Edits to a nanobody against a DUF771 domain-containing protein, in questions and answers

What is the target? It is a DUF771 domain-containing protein from the bacterium Vagococcus, and the chain used here may be only one domain of it. The binder is a nanobody, a small single-domain antibody fragment. All structures and outcomes described here are computed, not measured, so nothing below shows that any design binds in reality.

The target sequence: MDLQKQFENLINESVDKRVADIEAKIVKPWVLMRDISGNLEKEARWITKHFCTTHFINLGLVKKIGGEWHFLNPEFLNYIHDVWWKEQK

The starting nanobody: QVQLVESGGGLVQAGGSLRLSCGASGTITDSTLLGWYRQASGKQRELVASILSPDSTNYADSVKGRFTISRDNAKNTVYLQMNSLKPEDTAVYYCKAYDLRVRGGGLYWGQGTQVTVSS

Structure prediction before any mutation:
Amino acid sequence: MDLQKQFENLINESVDKRVADIEAKIVKPWVLMRDISGNLEKEARWITKHFCTTHFINLGLVKKIGGEWHFLNPEFLNYIHDVWWKEQK
Amino acid sequence: QVQLVESGGGLVQAGGSLRLSCGASGTITDSTLLGWYRQASGKQRELVASILSPDSTNYADSVKGRFTISRDNAKNTVYLQMNSLKPEDTAVYYCKAYDLRVRGGGLYWGQGTQVTVSS
């Protein structure tokens, strides 16, 4: 194995570790209305009406902190996509 | 894959009590949302109670104060204690499990257990 390949392997390993660290830091435990509205492609008013309810608050999936709605991540969107949509109609 | 089996249903007089159990074949964790649903004849299935943790529960208005949901993760079991039963509580009761951390595959239903409350 030549020195150039050894050096490239060390760089790739370092990059892989840094990418994993960055990805772990990107996953926020709580996200805000803008993130939910963008993901679901719904206006904030629609999100508030359907999901900022006693049901979601009691389950800990939605919480109002400092005047802003917070959504448990990734649990809230997983529930909406896999469970809530299927229960409509 | 998780299989859910309900038990504890039966015939009971109004004012009586029943305790439903739902055993899971897979692991139940802190991210598993557990719930009880019921379906009366000719009606849509409705949520009765759900639980994520002892401090994170939800109940239908019609059962608040009479029914209590609980869970035992070590036994892979969720319970529904039903007190002060009314004829209107007559339905098939279903257990549901959903792993909130697993997109696209973590939803499971039991086969149901009949509860009949006579006058």

Where does the nanobody sit? Residues are numbered sequentially along each chain. The site lies mostly on target helices, with T54, H55, N58 and L59 in one stretch and P74, E75, N78, Y79, H81, D82, V83 and E87 in another, while L61 sits in a loop. It mixes a greasy surface around L59, Y79 and V83 with acidic E75, D82 and E87. The nanobody reaches it mainly through its three binding loops, CDR1, CDR2 and CDR3. Each mutant below is compared with the parent sequence, meaning the best design so far.

What happens if a CDR1 leucine is shortened, with the edit L33V? In the parent sequence, the binder's L33 packs against the target's L59 and Y79. The mutant ranks worse, and the parent sequence stays as it was. The model gives no clear placement for V33, so its contacts can't be read. Valine is still hydrophobic but smaller, so it may fill the space between L59 and Y79 less well.

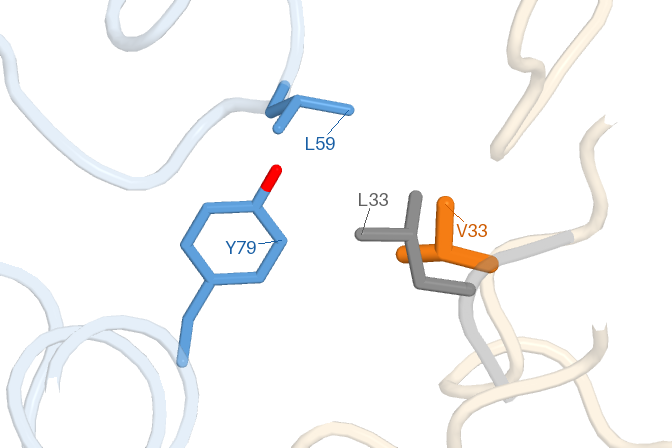
Close-up of L33V, with the old side chain gray, the new one orange and the target's L59 and Y79 blue. These views use one predicted model apiece and draw its polar contacts as dashes; the text goes by what most predictions agree on, which may be fewer bonds.

Can a CDR3 arginine give way to a small hydrophobic residue, as in R103V? The binder's R103 hydrogen-bonds to the target's N78 and packs on N78 and H81. This mutant ranks far worse and is dropped. No reliable position emerges for V103, but valine has neither arginine's charge nor its hydrogen-bonding ability, which probably matters beside such polar neighbors.

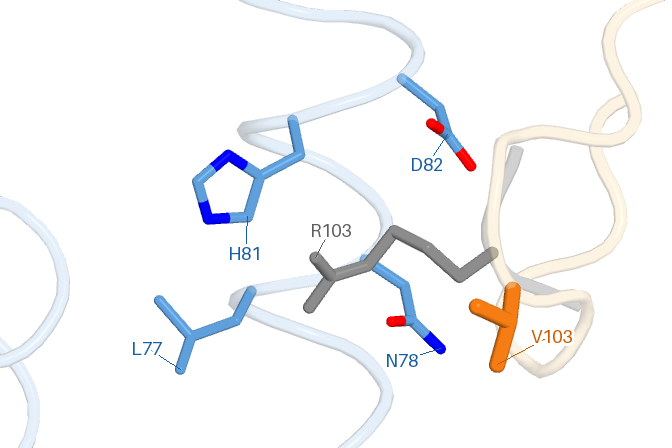
Close-up of R103V, laid onto the earlier design's pose, with the target's L77, N78, H81 and D82.

What do two CDR3 edits do together, L100F + L107E? L100 packs on the target's L61, E75 and Y79, and its backbone hydrogen-bonds to N78; L107 only grazes D82 and V83. Predicted binding is weaker, so neither edit is kept. The new contacts are unresolved. Placing a negative charge near D82 could plausibly hurt, but the pair can't show which edit is responsible.

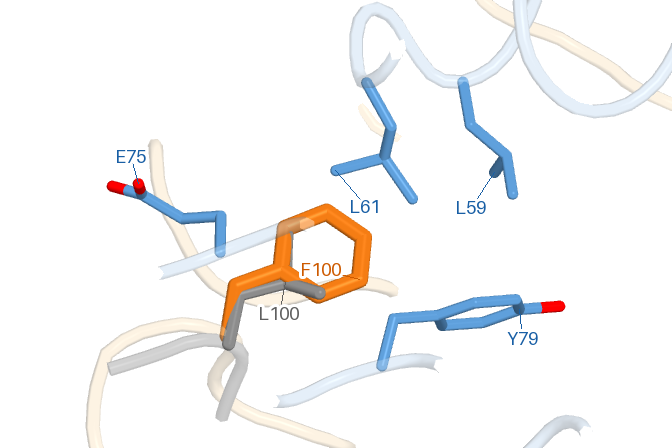
Close-up of L100F, with the target's L59, L61, E75 and Y79.

Would a larger aromatic ring serve in CDR3, with Y98W? The side chain of Y98 hydrogen-bonds to the backbone of the target's N78 and to D82, and it packs on N78, Y79, D82 and V83. The mutant ranks far worse, leaving the parent sequence unchanged. W98 has no dependable modelled position. Tryptophan keeps the aromatic character but lacks tyrosine's hydroxyl, a likely part of the loss.

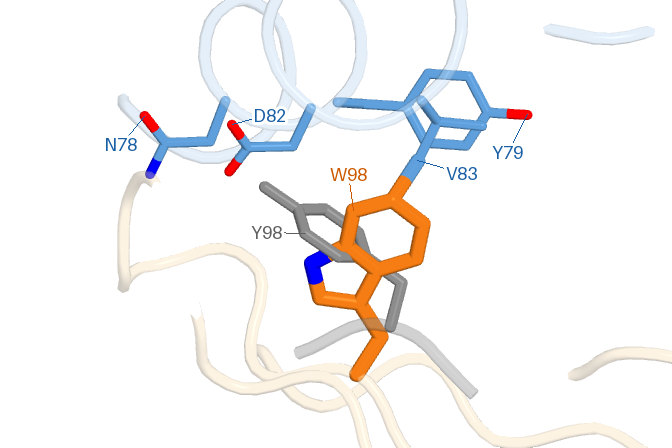
Close-up of Y98W, with the target's N78, Y79, D82 and V83.

What if position 33 becomes aromatic instead, through L33Y? The leucine there still packs on the target's L59 and Y79. Predicted binding is much weaker, and L33 stays. Once more the model offers no trustworthy contacts for the new residue. Tyrosine is bulkier and more polar than leucine, so it may be poorly suited to this greasy spot.

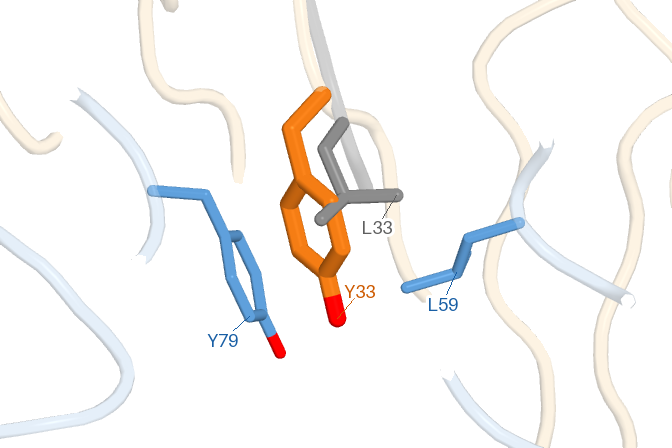
Close-up of L33Y, with the target's L59 and Y79.

How does CDR3 respond to one hydrophobic residue replacing another, in L107M? L107 makes only slight contact with the target's D82 and V83. The mutant ranks worse and is not carried forward. M107 can't be placed with confidence, so the contacts don't explain the drop. Methionine's more flexible side chain is one possible factor.

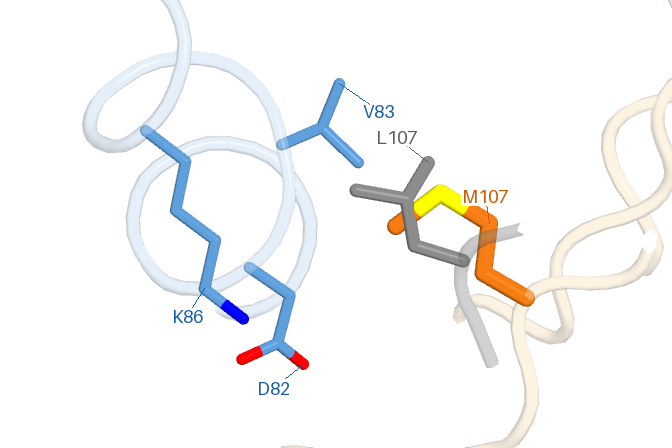
Close-up of L107M, with the target's D82, V83 and K86.

What does adding a small side chain do, with G105S? G105, in CDR3, has no steady contact with the target. Here predicted binding is stronger, and S105 joins the parent sequence. The serine comes only lightly against the target's D82. A small polar group beside a charged residue is a reasonable match, though so slight a contact may not account for the whole gain.

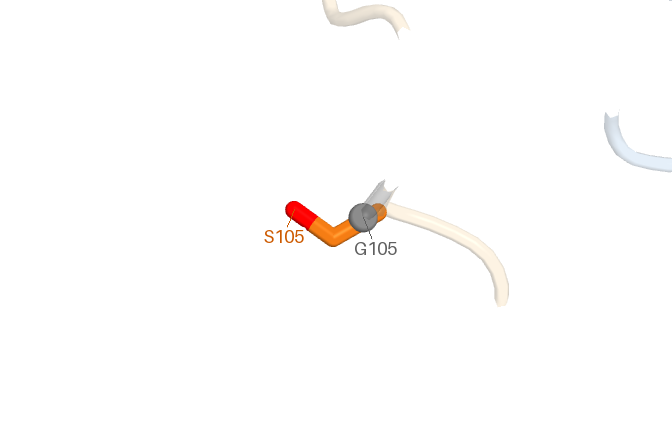
Close-up of G105S, with no target residue close enough to be drawn.

What follows from editing CDR1 and CDR2 at once, S31N + N58D? The binder's S31 touches nothing steadily, while its N58 hydrogen-bonds to the target's H55 and N58 and packs on those two and L59. The mutant ranks better, and both edits are carried forward. D58 keeps all of its predecessor's contacts, N31 lightly meets E75, and the binder's S50 now packs on L59. These small changes don't clearly explain the gain, and the two edits haven't been separated.

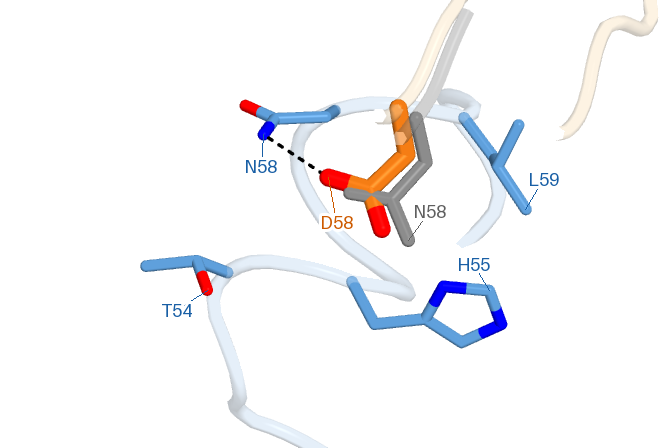
Close-up of N58D, with the target's T54, H55, N58 and L59.

Does a longer polar side chain matter at the edge of CDR1, in T29N? T29 has no steady contact with the target. The mutant ranks about the same, so the parent sequence keeps its threonine. N29 doesn't reach the target steadily either, which fits the absence of any real change.

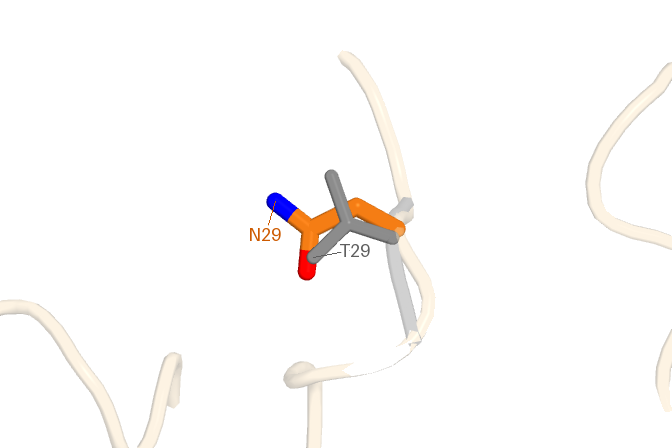
Close-up of T29N, with no target residue close enough to be drawn.

Can a CDR3 valine be exchanged for a positive charge, with V102R? V102 brushes the target's N78 and D82. Predicted binding is stronger for this mutant, and R102 enters the parent sequence. R102 itself touches only D82, and lightly, while the neighboring R103 gains a hydrogen bond to H81. Positive charge near the acidic D82 probably helps.

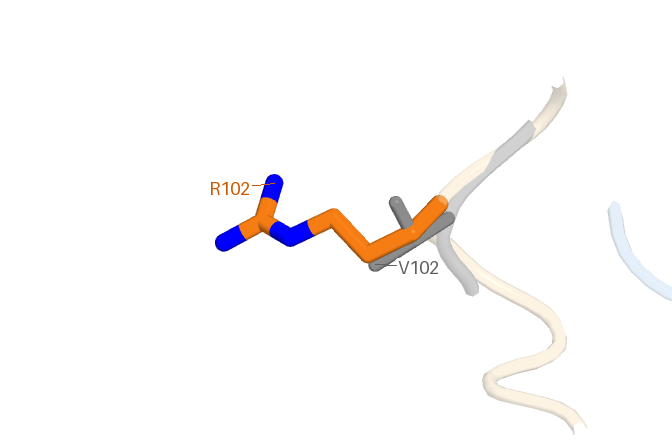
Close-up of V102R, with no target residue close enough to be drawn.

What does a polar residue do at position 33, in L33N? In the parent sequence, L33 continues to pack on the target's L59 and Y79. The mutant ranks far worse, and the leucine remains. N33 makes no steady contact, and the packing of the binder's S50 on L59 disappears too. Asparagine is polar, so it is likely a poor substitute for leucine against these hydrophobic partners.

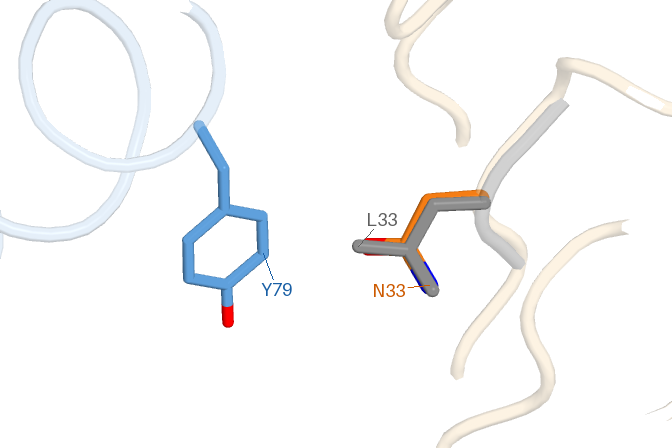
Close-up of L33N, with the old binder laid onto the new pose and the target's Y79.

Could position 107 use a positive charge, with L107K? L107 now packs on the target's V83. Predicted binding is far weaker, and the edit is discarded. K107 loses the contact with V83, even as R103 newly packs on D82 and forms a salt bridge with it. The new salt bridge evidently doesn't make up for the loss; a charged lysine is probably ill suited to hydrophobic V83.

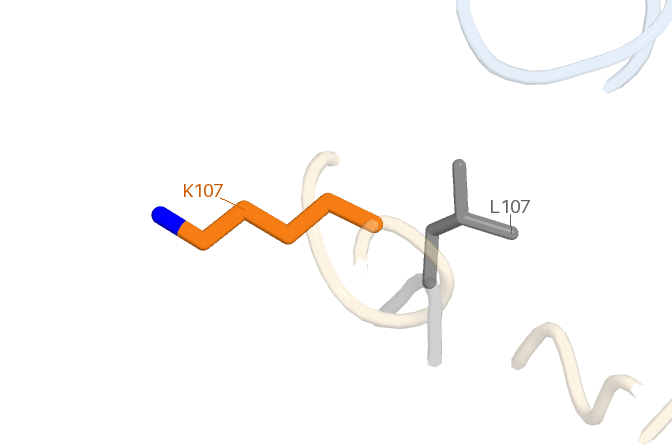
Close-up of L107K, with the old binder laid onto the new pose and no target residue close enough to be drawn.

What if the serine at 105 turns hydrophobic, through S105V? S105 rests lightly against the target's D82. The mutant ranks worse, so the serine is retained. V105 has no steady contact with the target. Valine can't offer D82 the polar group that serine does, which may be why.

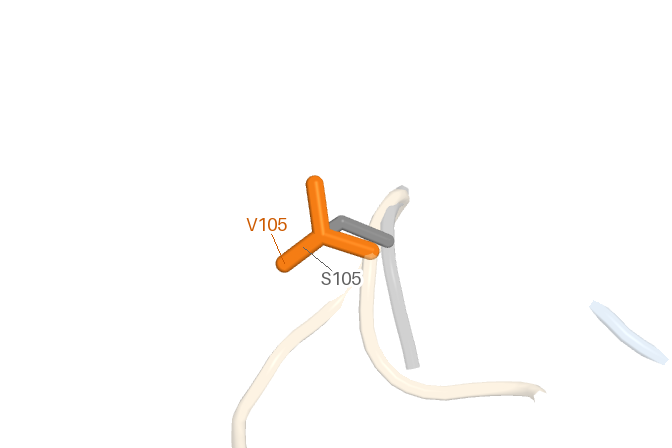
Close-up of S105V, with no target residue close enough to be drawn.

How much does a CDR3 salt bridge count for, if R101L removes it? R101 packs on the target's P74 and E75 and forms a salt bridge with E75. Predicted binding is about the same, and the parent sequence keeps its arginine. L101 still packs on P74 and E75 but has no charge to pair with E75. The retained packing may offset the lost salt bridge.

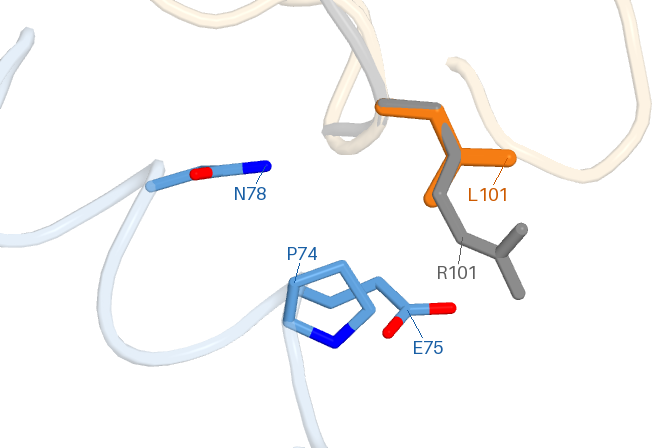
Close-up of R101L, with the target's P74, E75 and N78.

And what if position 107 receives a proline, with L107P? The leucine packs on the target's V83. This mutant ranks better, and P107 becomes part of the parent sequence. The proline also packs on V83, although R103 loses its hydrogen bond to H81. Since the direct contact is much the same, the gain may come from proline's rigidity, which could steady the loop.

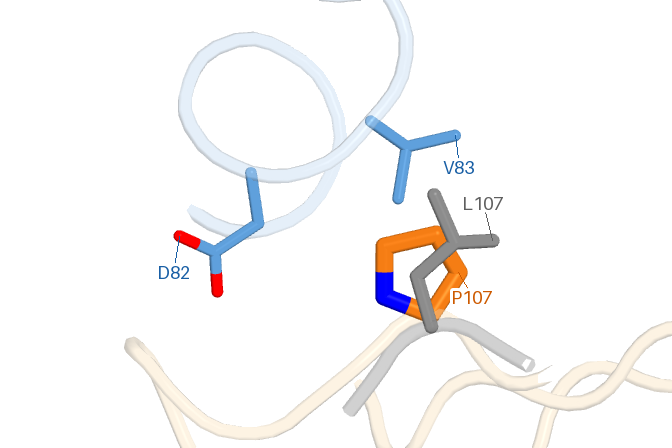
Close-up of L107P, with the target's D82 and V83.

What comes of enlarging one side chain while shrinking another, S56Y + Y98V? S56, in CDR2, packs on the target's L59; Y98 holds its hydrogen bonds to D82 and the backbone of N78, along with its broad packing. The mutant ranks far worse, and both edits are rejected. Y56 reaches N58, L59 and G60 on the target, but V98 packs only on V83, and R103 and P107 lose packing as well. Losing tyrosine's hydroxyl and ring probably contributes, though the two edits aren't tested apart.

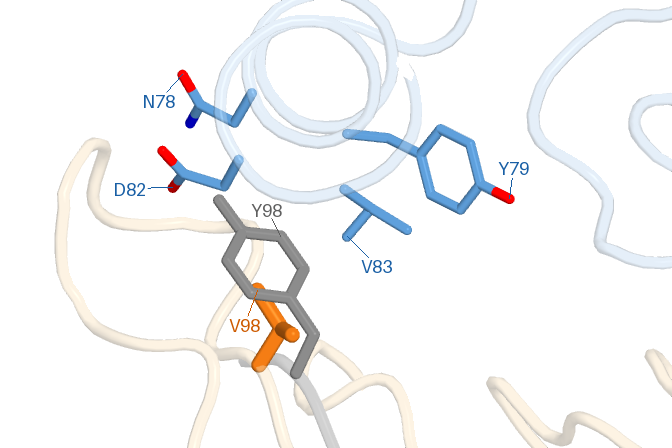
Close-up of Y98V, with the target's N78, Y79, D82 and V83.

Does Y98W fare differently in this later parent sequence? Y98 makes the same hydrogen bonds and packing contacts as before. Predicted binding is again far weaker, and the tyrosine stays. This time the contacts are visible: W98 packs on the same four residues, N78, Y79, D82 and V83, but makes neither hydrogen bond. R103 gains a salt bridge with D82 and loses its packing on H81. The missing hydroxyl is the likeliest cause.

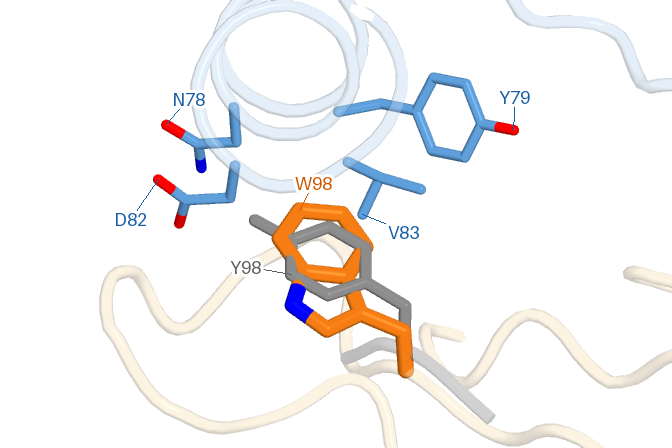
Close-up of Y98W in the later parent sequence, with the target's N78, Y79, D82 and V83.

What if CDR1 and CDR2 both turn more hydrophobic, with L33F + D58L? L33 packs on the target's L59 and Y79, while D58 hydrogen-bonds to H55 and N58 and packs on both and L59. The mutant ranks far worse, and neither edit is adopted. The model can't settle where the new residues go. Leucine can't form the side-chain hydrogen bonds of D58, a plausible part of the loss, but the edits' shares are unknown.

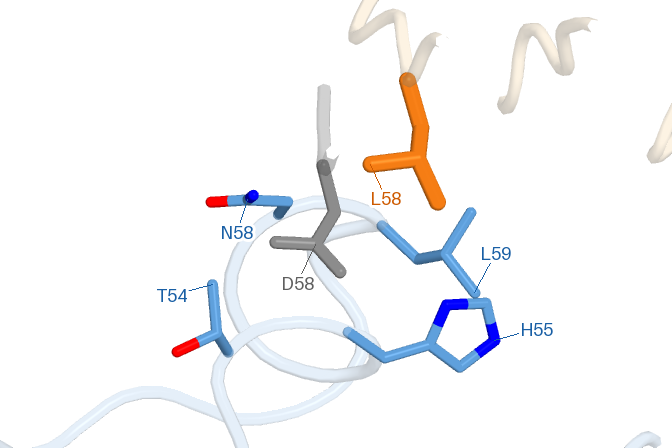
Close-up of D58L, with the target's T54, H55, N58 and L59.

Can a large aromatic residue improve on a small one in CDR2, with S50Y? S50 packs on the target's L59. The mutant ranks worse, so the serine stays. Yet Y50 packs on H55, L59 and Y79 and hydrogen-bonds to Y79, while the binder's Y37 gains a hydrogen bond to E87. The contacts don't explain this result; added contact alone is evidently not enough.

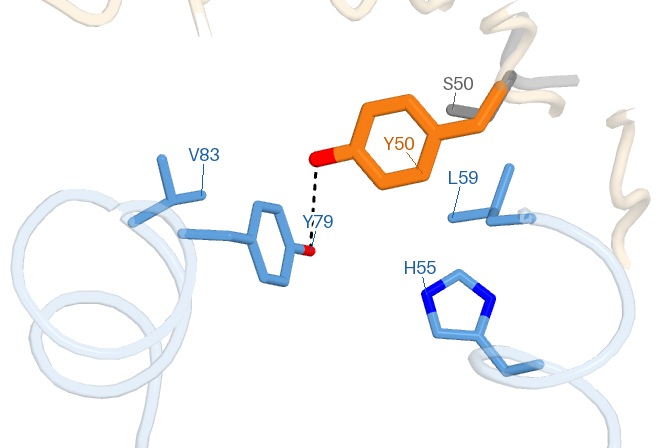
Close-up of S50Y, with the target's H55, L59, Y79 and V83.

Which design is best overall? It is the one carrying S31N, N58D, V102R, G105S and L107P, and it ranks far better than the starting nanobody.

The final sequence: QVQLVESGGGLVQAGGSLRLSCGASGTITDNTLLGWYRQASGKQRELVASILSPDSTDYADSVKGRFTISRDNAKNTVYLQMNSLKPEDTAVYYCKAYDLRRRGSGPYWGQGTQVTVSS

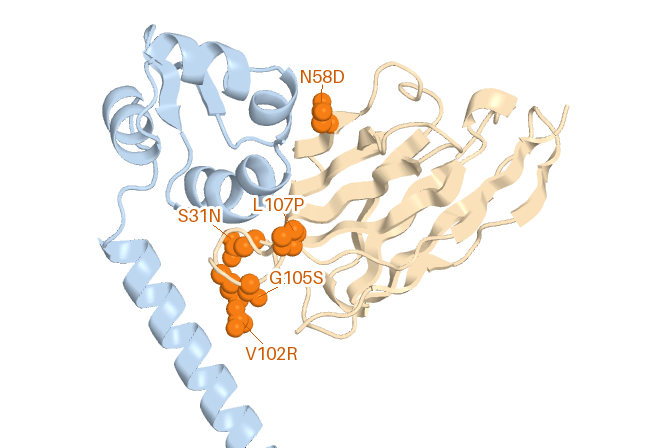
The whole final complex, with the target pale blue, the binder pale orange and the side chains that differ from the start shown as orange spheres.

What, then, does this target want from a binder? The predictions favor a leucine at position 33 against the target's L59 and Y79: valine, tyrosine and asparagine all rank worse there, and phenylalanine fails in a pair. They also favor tyrosine at 98, where a ring and a hydroxyl together serve N78, Y79, D82 and V83. Tryptophan keeps the packing but not the hydrogen bonds, and it ranks far worse both times.

Near N78, H81 and D82, arginine suits position 103 far better than valine, and arginine at 102 improves on valine. A small polar serine is preferred at 105 over both glycine and valine. At 107, proline is the best choice tried against V83; methionine and lysine are worse, so being hydrophobic is not sufficient. Position 101 tolerates arginine or leucine, which suggests that its packing matters more than its salt bridge with E75.

In CDR2, aspartate at 58 keeps useful polar contacts with H55 and N58, but its benefit is known only together with S31N. Serine at 50 is favored over tyrosine. The main things to avoid are polar or bulkier replacements for L33, loss of the hydroxyl at 98, lysine at 107, and the assumption that more contacts must mean stronger predicted binding.